Designing a nanobody against an Lrp/AsnC family regulator

How can a binder grip a helix that mixes greasy and charged side chains while also satisfying the backbone of a neighbouring strand? That is the problem posed by this site on an Lrp/AsnC family transcriptional regulator from unclassified Candidatus Bathyarchaeota. All structures and outcomes here are computed predictions of the interface, not measurements.

The target, possibly one domain of the protein: MKVSVYILIQTKIGEAWNVAKKVIEMKGVKMAHAVTGIYDVIAYAELDTLEEIKNLITELHTLKGVEKTHTAVSF

The starting nanobody: QVQLQESGGGLVQAGGSLTLSCAVSGLTFSDYIMGWFRQAPGKEREFVAAITWSGKRTYYTDSVKGRFTISRDNAKNTVFLQMNSLKPEDTAVYYCAAADAALFYADFSEEQFDYWGQGTQVTVSS

Predicted structure:
């Protein structure tokens, strides 16, 4: 059973589009949009395990231009 | 100004192979996810395959998995569809299409693809 997660990403100025491009290529990611507002990228992913979600979050923080992430696991 | 031009279509026997190409100009190719769609006579246009901007991830509709391979050459601004083990059911006009890689959702709806080619006919005879 897949676990659904939404990830809200704050980026450095000017990095939202590049971050979204990289995030859409990460395992399990189904959506990554550069957006306006408090956050700069919103991503949605479906993964098999909580461990895979932790790995995704860890990988996100290695990306150039990512400053903060907030994760919401869907019910 | 943006142009997507398909080539490589034609008539082929069932079981045969074709390679489609799509040359892209007027955009920054490495910013786009590329896709192939097809439309058979009397049917709605359907998703066939897509490839992310770097080529790292590929997607296929179930009916072509294992038979078709999408690839891209970012140095040549070209996306390809290698079609093997062709069946009469693969007969269609094949369209290449481009979607912004930073605004993509992996349901492959046509609405996400901003630019479309004119299509190339593939006909598979039995």
């Amino acid at each position: 059973m897949k676990v659904s997660v939404y990830i809200l990403i704050q980026t450095k100025i000017g990095e939202a589009w590049n971050v979204a491009k990289k995030v859409i290529e990460m395992k399990g990611v189904k959506m990554a949009h550069a957006v306006t507002g408090i956050y700069d990228v919103i991503a949605y992913a479906e993964l098999d395990t909580l461990e895979e979600i932790k790995n995704l979050i860890t990988e996100l923080h290695t990306l150039k231009g990512v400053e903060k992430t907030h994760t919401a696991v869907s019910f | 100004q943006v142009q997507l031009q398909e080539s490589g279509g034609g008539l082929v026997q069932a079981g045969g192979s074709l390679t489609l190409s799509c040359a892209v100009s007027g955009l920054t190719f490495s910013d786009y996810i590329m896709g192939w769609f097809r439309q058979a006579p009397g049917k709605e246009r359907e998703f066939v395959a897509a490839i992310t901007w770097s080529g790292k991830r590929t997607y296929y509709t179930d009916s072509v998995k294992g038979r078709f391979t999408i690839s891209r050459d970012n140095a040549k601004n070209t996306v390809f569809l290698q079609m093997n083990s062709l069946k009469p059911e693969d007969t269609a006009v094949y369209y290449c299409a481009a979607a912004d890689a930073a605004l993509f959702y992996a349901d492959f709806s046509e609405e996400q693809f901003d630019y479309w080619g004119q299509g190339t006919q593939v006909t598979v005879s039995s």

Numbering runs sequentially along each chain, without an antibody scheme. The nanobody's CDR1 and CDR2 loops meet target Lys21 and Glu25 on the helix, while CDR3 reaches target Trp17 and Ile24 and follows the strand from Lys30 to Ala34. Each mutant changes the incumbent, the best nanobody so far, and is compared with it.

1. What happens if we change Ala102 to Ser in CDR3? Result: the mutant is predicted to bind far worse. Ala102 rests against target Trp17 and shares a backbone hydrogen bond with target Ala34. The mutant cannot be placed reliably, but a hydroxyl may be poorly suited to this nonpolar spot. Alanine stays.

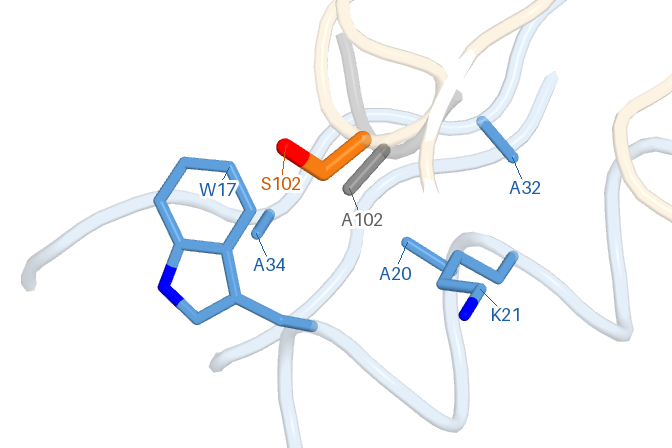
Ala102 to Ser, laid onto the earlier pose near target Trp17 and Ala34, with the old side chain gray, the new one orange and target residues blue. Throughout, dashed lines are the polar contacts of just the one model drawn; a bond that most other predictions lack is treated as absent in the text.

2. How does CDR3 fare with Leu103 to Tyr and Ala106 to Leu together? Result: predicted affinity decreases sharply. In the incumbent, Leu103 touches target Trp17 and its backbone bonds to target His33, while Ala106 lies against target Lys30 and pairs with its backbone. No dependable pose emerges, so neither change can be singled out. The pair is dropped.

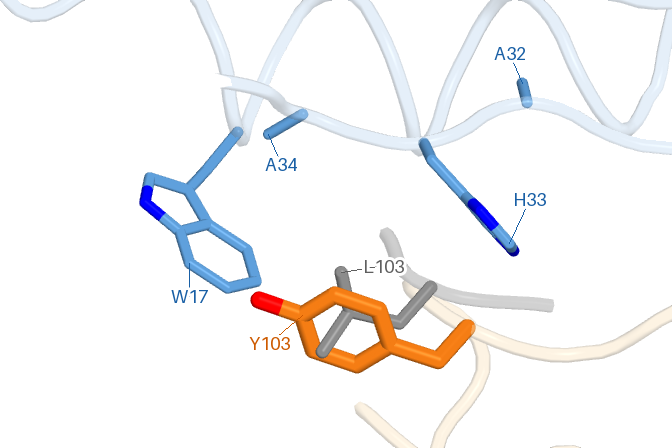
Leu103 to Tyr beside target Trp17, Ala32, His33 and Ala34.

3. What about Leu103 to Ala alone? Result: the change is predicted to be strongly deleterious. The mutant's placement is uncertain, but a methyl group presumably covers too little of the surface around target Trp17 and His33, where leucine sits. The incumbent stands.

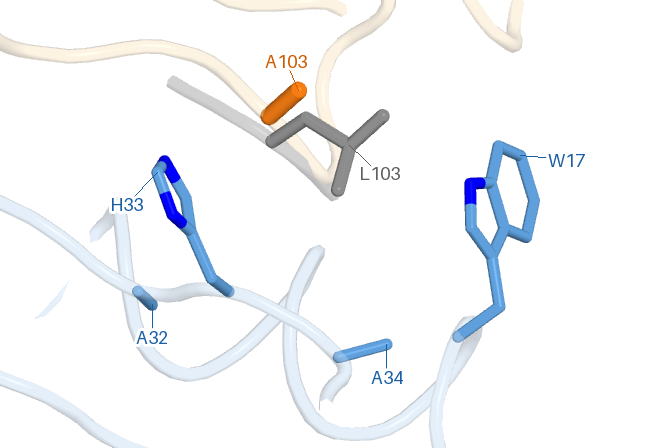
Leu103 to Ala near target Trp17 and His33.

4. What follows from Arg57 to Asn in CDR2, combined with Ala106 to Leu? Result: this mutant is predicted to bind better and becomes the incumbent. Arg57 hydrogen-bonds to the backbone of target Ile24, Met26 and Val29, whereas the shorter asparagine bonds to that of target Glu25. Leu106 keeps the contacts with target Lys30 and also reaches target Ile24, while binder Tyr105 exchanges target Lys30 for His33. The added nonpolar contact may help, though this mutant cannot divide the credit.

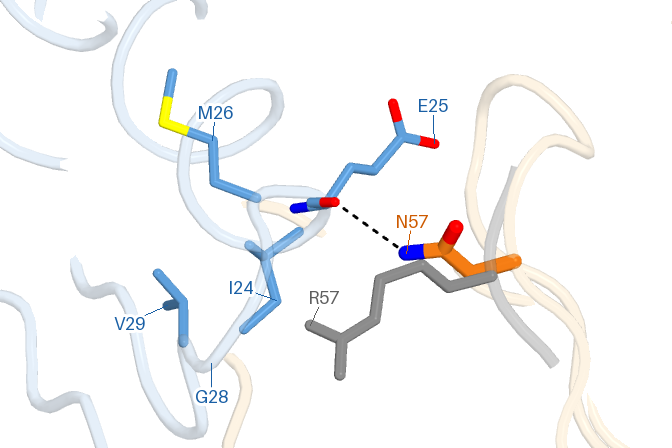
Arg57 to Asn beside target Ile24, Glu25, Met26 and Val29.

5. Where do Leu103 to Tyr and Tyr105 to Glu take us? Result: predicted affinity increases, and both changes are carried forward. Leu103 offers target His33 a backbone hydrogen bond, while Tyr103 lies against that residue instead. Glu105 keeps the contact Tyr105 makes with target Met31 but leaves His33. Aromatic contact with the histidine thus passes from one position to another. Tyr103 and Leu106, unfavorable together in mutant 2, now coexist, which suggests that their effect depends on the surrounding residues.

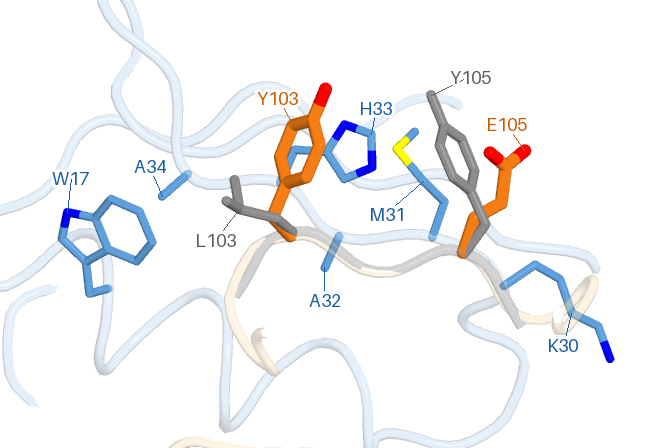
Leu103 to Tyr and Tyr105 to Glu along target Met31, Ala32 and His33.

6. What is the effect of Asn57 to Gly? Result: the mutant is predicted to bind much worse, so asparagine remains. Glycine has no side chain to supply the hydrogen bond to target Glu25's backbone, and it may also loosen CDR2. Both explanations are inferences, since the modelled complex is unreliable.

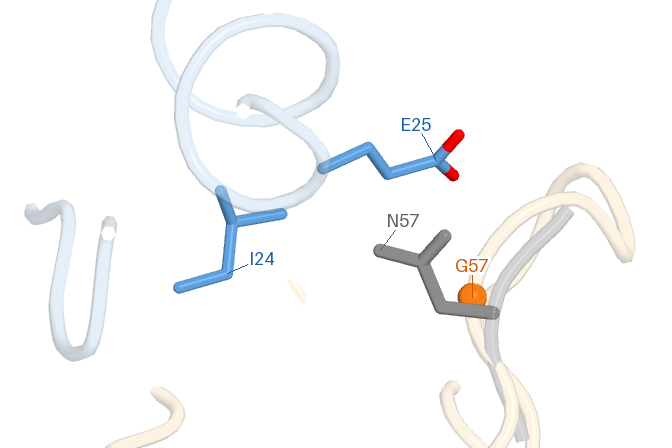
Asn57 to Gly near target Ile24 and Glu25.

7. How does the interface respond to Asp100 to Leu in CDR3? Result: the change is predicted to be beneficial and joins the incumbent. Both side chains touch target Trp17, but leucine probably suits the indole ring better, offering hydrocarbon where aspartate has a charge that prefers water. Elsewhere, binder Asn57 settles against target Glu25, and binder Trp53 loses contact with target Lys22.

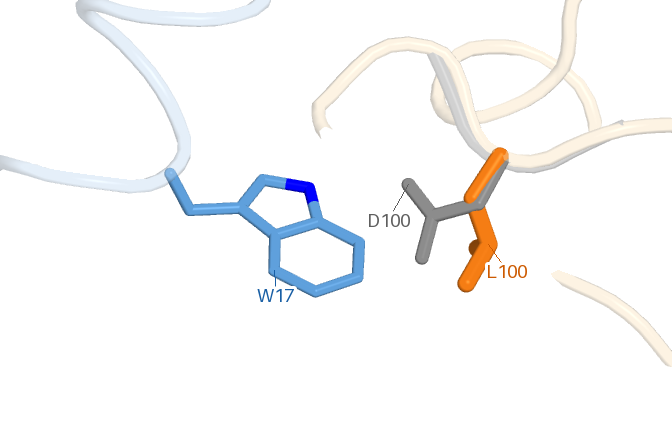
Asp100 to Leu next to target Trp17.

8. Does one more methylene matter, as in Asn57 to Gln? Result: predicted affinity decreases, and Asn57 is retained. Glutamine touches target Glu25 and hydrogen-bonds to its backbone just as asparagine does, so the contacts do not explain the difference. The longer chain may simply cost more to hold still.

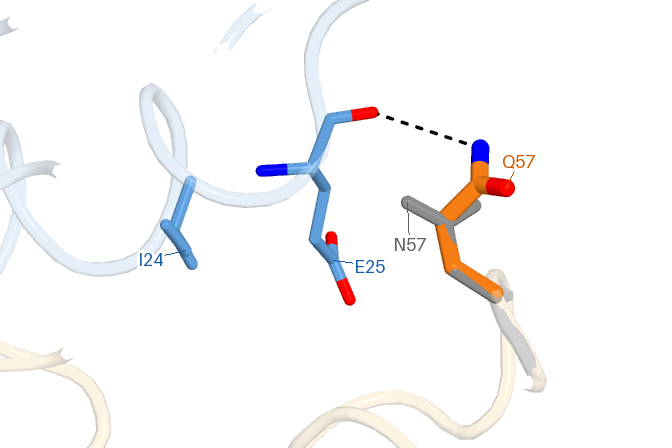
Asn57 to Gln beside target Ile24 and Glu25.

9. What if we revert Leu106 to Ala? Result: the reversion is predicted to be highly deleterious and is set aside. Alanine preserves the contact and backbone pairing with target Lys30 but no longer reaches target Ile24. Binder Phe104 picks up a contact with that isoleucine, apparently without compensating. This single change shows that leucine matters in the incumbent, probably by covering Ile24.

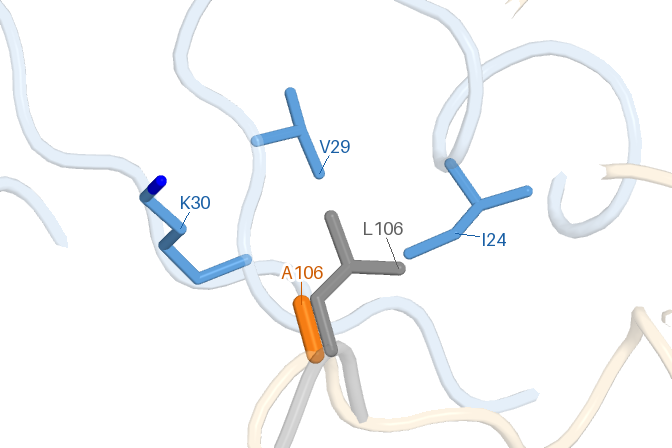
Leu106 to Ala near target Ile24, Val29 and Lys30.

10. What comes of Ala101 to Gly with Ala102 to Thr? Result: the pair is predicted to bind far worse and is not kept. Ala101 only grazes target Ala20, Lys21, Ile24 and Ala32, while Ala102 sits against target Trp17. Glycine could slacken the loop, or threonine's polar branch could crowd it. With both changed and no trustworthy pose, we cannot tell which.

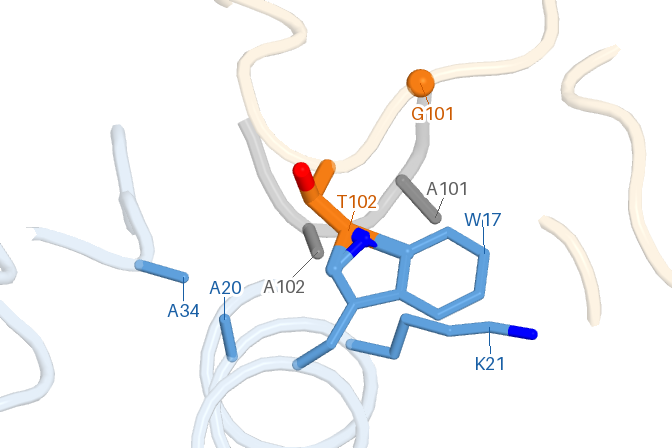
Ala101 to Gly and Ala102 to Thr near target Trp17, Ala20, Lys21 and Ala34.

11. And Ala102 to Met, a longer nonpolar side chain? Result: predicted affinity decreases greatly, so alanine stays. Methionine keeps the contact with target Trp17 and the backbone bond to target Ala34, and adds side-chain contacts with target Lys21 and Ala34. However, binder Leu100 loses touch with Trp17. Extra bulk seems to disturb a neighbour, a reminder that more contacts at one position need not improve the whole.

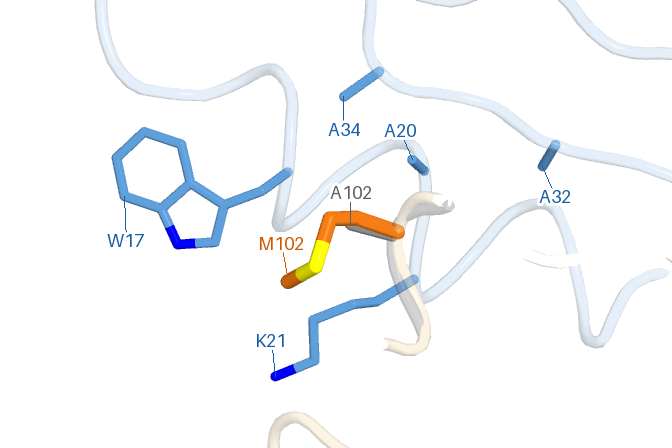
Ala102 to Met among target Trp17, Lys21 and Ala34.

12. What does Thr52 to Asp do in CDR2? Result: a large decrease in predicted affinity rules it out. Thr52 nestles against target Glu25 and hydrogen-bonds to it. The mutant has no convincing pose, but replacing a hydroxyl donor with a carboxylate would plausibly lose that bond and bring like charges together.

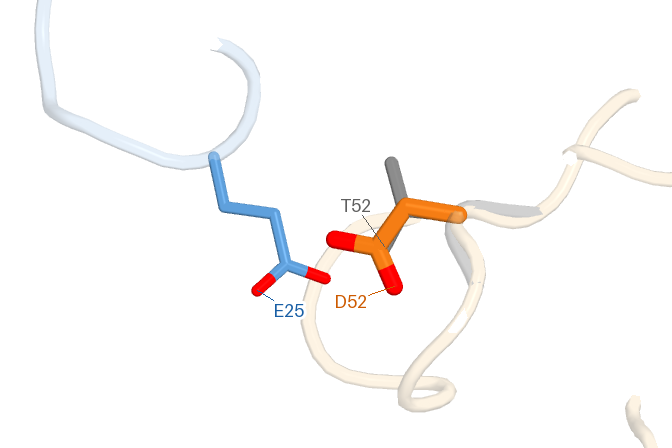
Thr52 to Asp, laid onto the earlier pose beside target Glu25.

13. How about Thr52 to Tyr, which also carries a hydroxyl? Result: this mutant is predicted to bind much worse, and threonine remains. Its placement is doubtful too. Tyrosine holds its hydroxyl much farther from the backbone, so the bond to target Glu25 probably requires a compact donor.

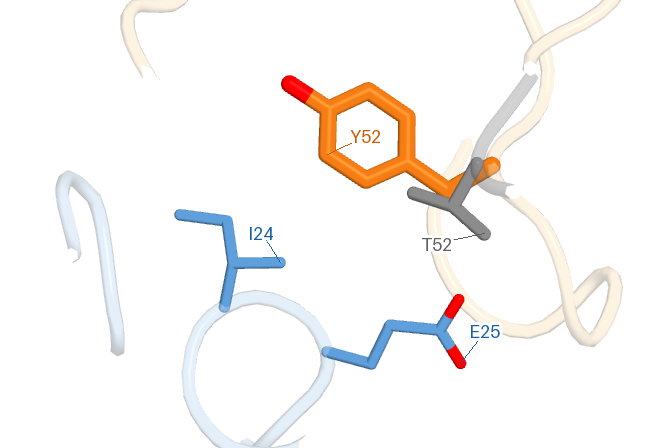
Thr52 to Tyr near target Ile24 and Glu25.

14. What happens with Ala102 to Pro? Result: the change is predicted to be severely deleterious and is discarded. The pose is unresolved, but proline lacks an amide hydrogen and restricts the backbone, either of which could upset pairing with target Ala34. Taken with serine, threonine and methionine, this suggests a need for a small, nonpolar residue with an ordinary backbone.

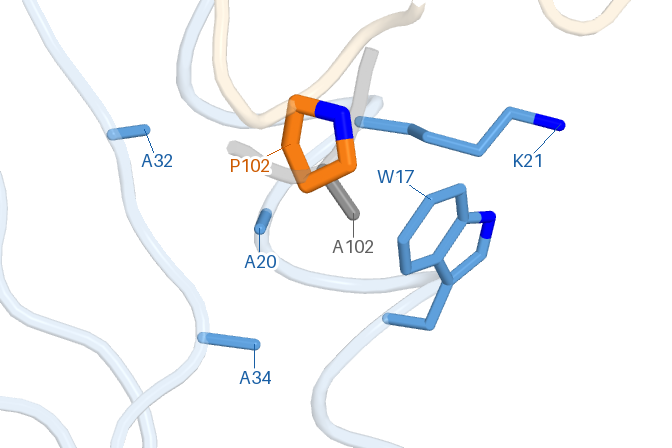
Ala102 to Pro near target Trp17 and Ala34.

15. How do Ala101 to Asp and Tyr103 to Leu fare together? Result: predicted affinity decreases steeply, leaving the incumbent in place. Aspartate would put a charge near target Ala20, Ile24 and Ala32, and leucine removes the ring that meets target His33. Either could contribute, and the model gives no firm placement to distinguish them.

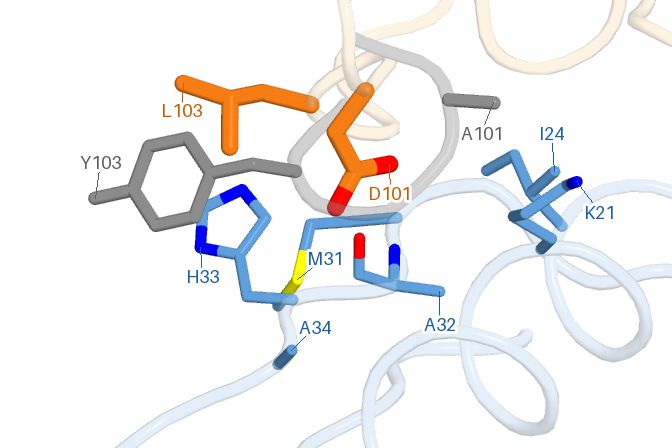
Ala101 to Asp and Tyr103 to Leu, laid onto the earlier pose near target Lys21, Ile24, Ala32 and His33.

16. What of Trp53 to Asn in CDR2 with Glu105 to Ile in CDR3? Result: the mutant is predicted to bind far worse, and neither change is adopted. Trp53 lies across target Lys21 and Glu25 and bonds to the lysine's backbone, while Glu105 touches target Met31. Losing the broad indole is a plausible cause, but the pose is uncertain and neither change is tested alone.

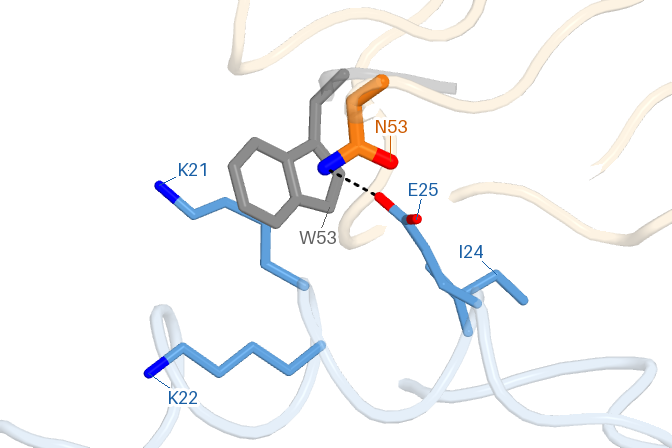
Trp53 to Asn beside target Lys21, Lys22, Ile24 and Glu25.

The best design is mutant 7, which differs from the start by Arg57 to Asn, Asp100 to Leu, Leu103 to Tyr, Tyr105 to Glu and Ala106 to Leu. Its interface is modelled with confidence, and it is predicted to bind far better than the starting nanobody.

Its sequence: QVQLQESGGGLVQAGGSLTLSCAVSGLTFSDYIMGWFRQAPGKEREFVAAITWSGKNTYYTDSVKGRFTISRDNAKNTVFLQMNSLKPEDTAVYYCAAALAAYFELDFSEEQFDYWGQGTQVTVSS

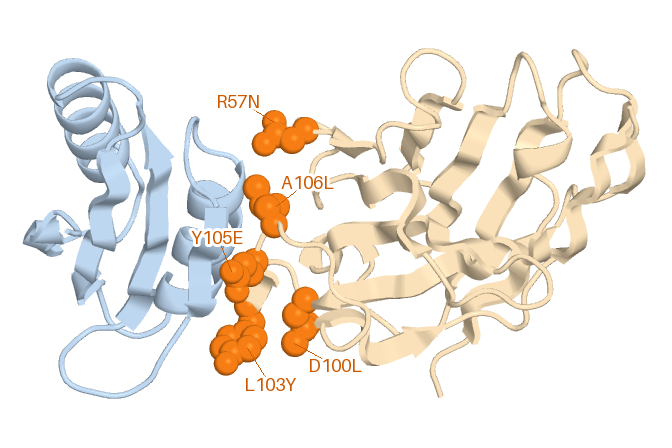
The whole final complex, with the target pale blue, the binder pale orange and side chains that differ from the start as orange spheres.

So what does this target want? The predictions favor nonpolar cover from binder Leu100 over target Trp17 and from binder Leu106 over target Ile24. They favor a CDR3 backbone that pairs with target Ala34, Ala32 and Lys30 through binder positions 102, 104 and 106, with a small alanine at 102. Binder Tyr103 against target His33 and Glu105 against target Met31 are supported only as a pair.

Around target Glu25, the predictions favor compact, neutral hydrogen-bonding side chains, binder Thr52 and Asn57. Target Lys21 stays engaged by binder Trp53, the backbone of binder Ser30 and a salt bridge from binder Asp31, though none is tested singly.

The changes to avoid, by these predictions, are polarity, bulk or proline at binder position 102, an acid or a large ring at 52, glycine or glutamine at 57, and alanine at 103 or 106.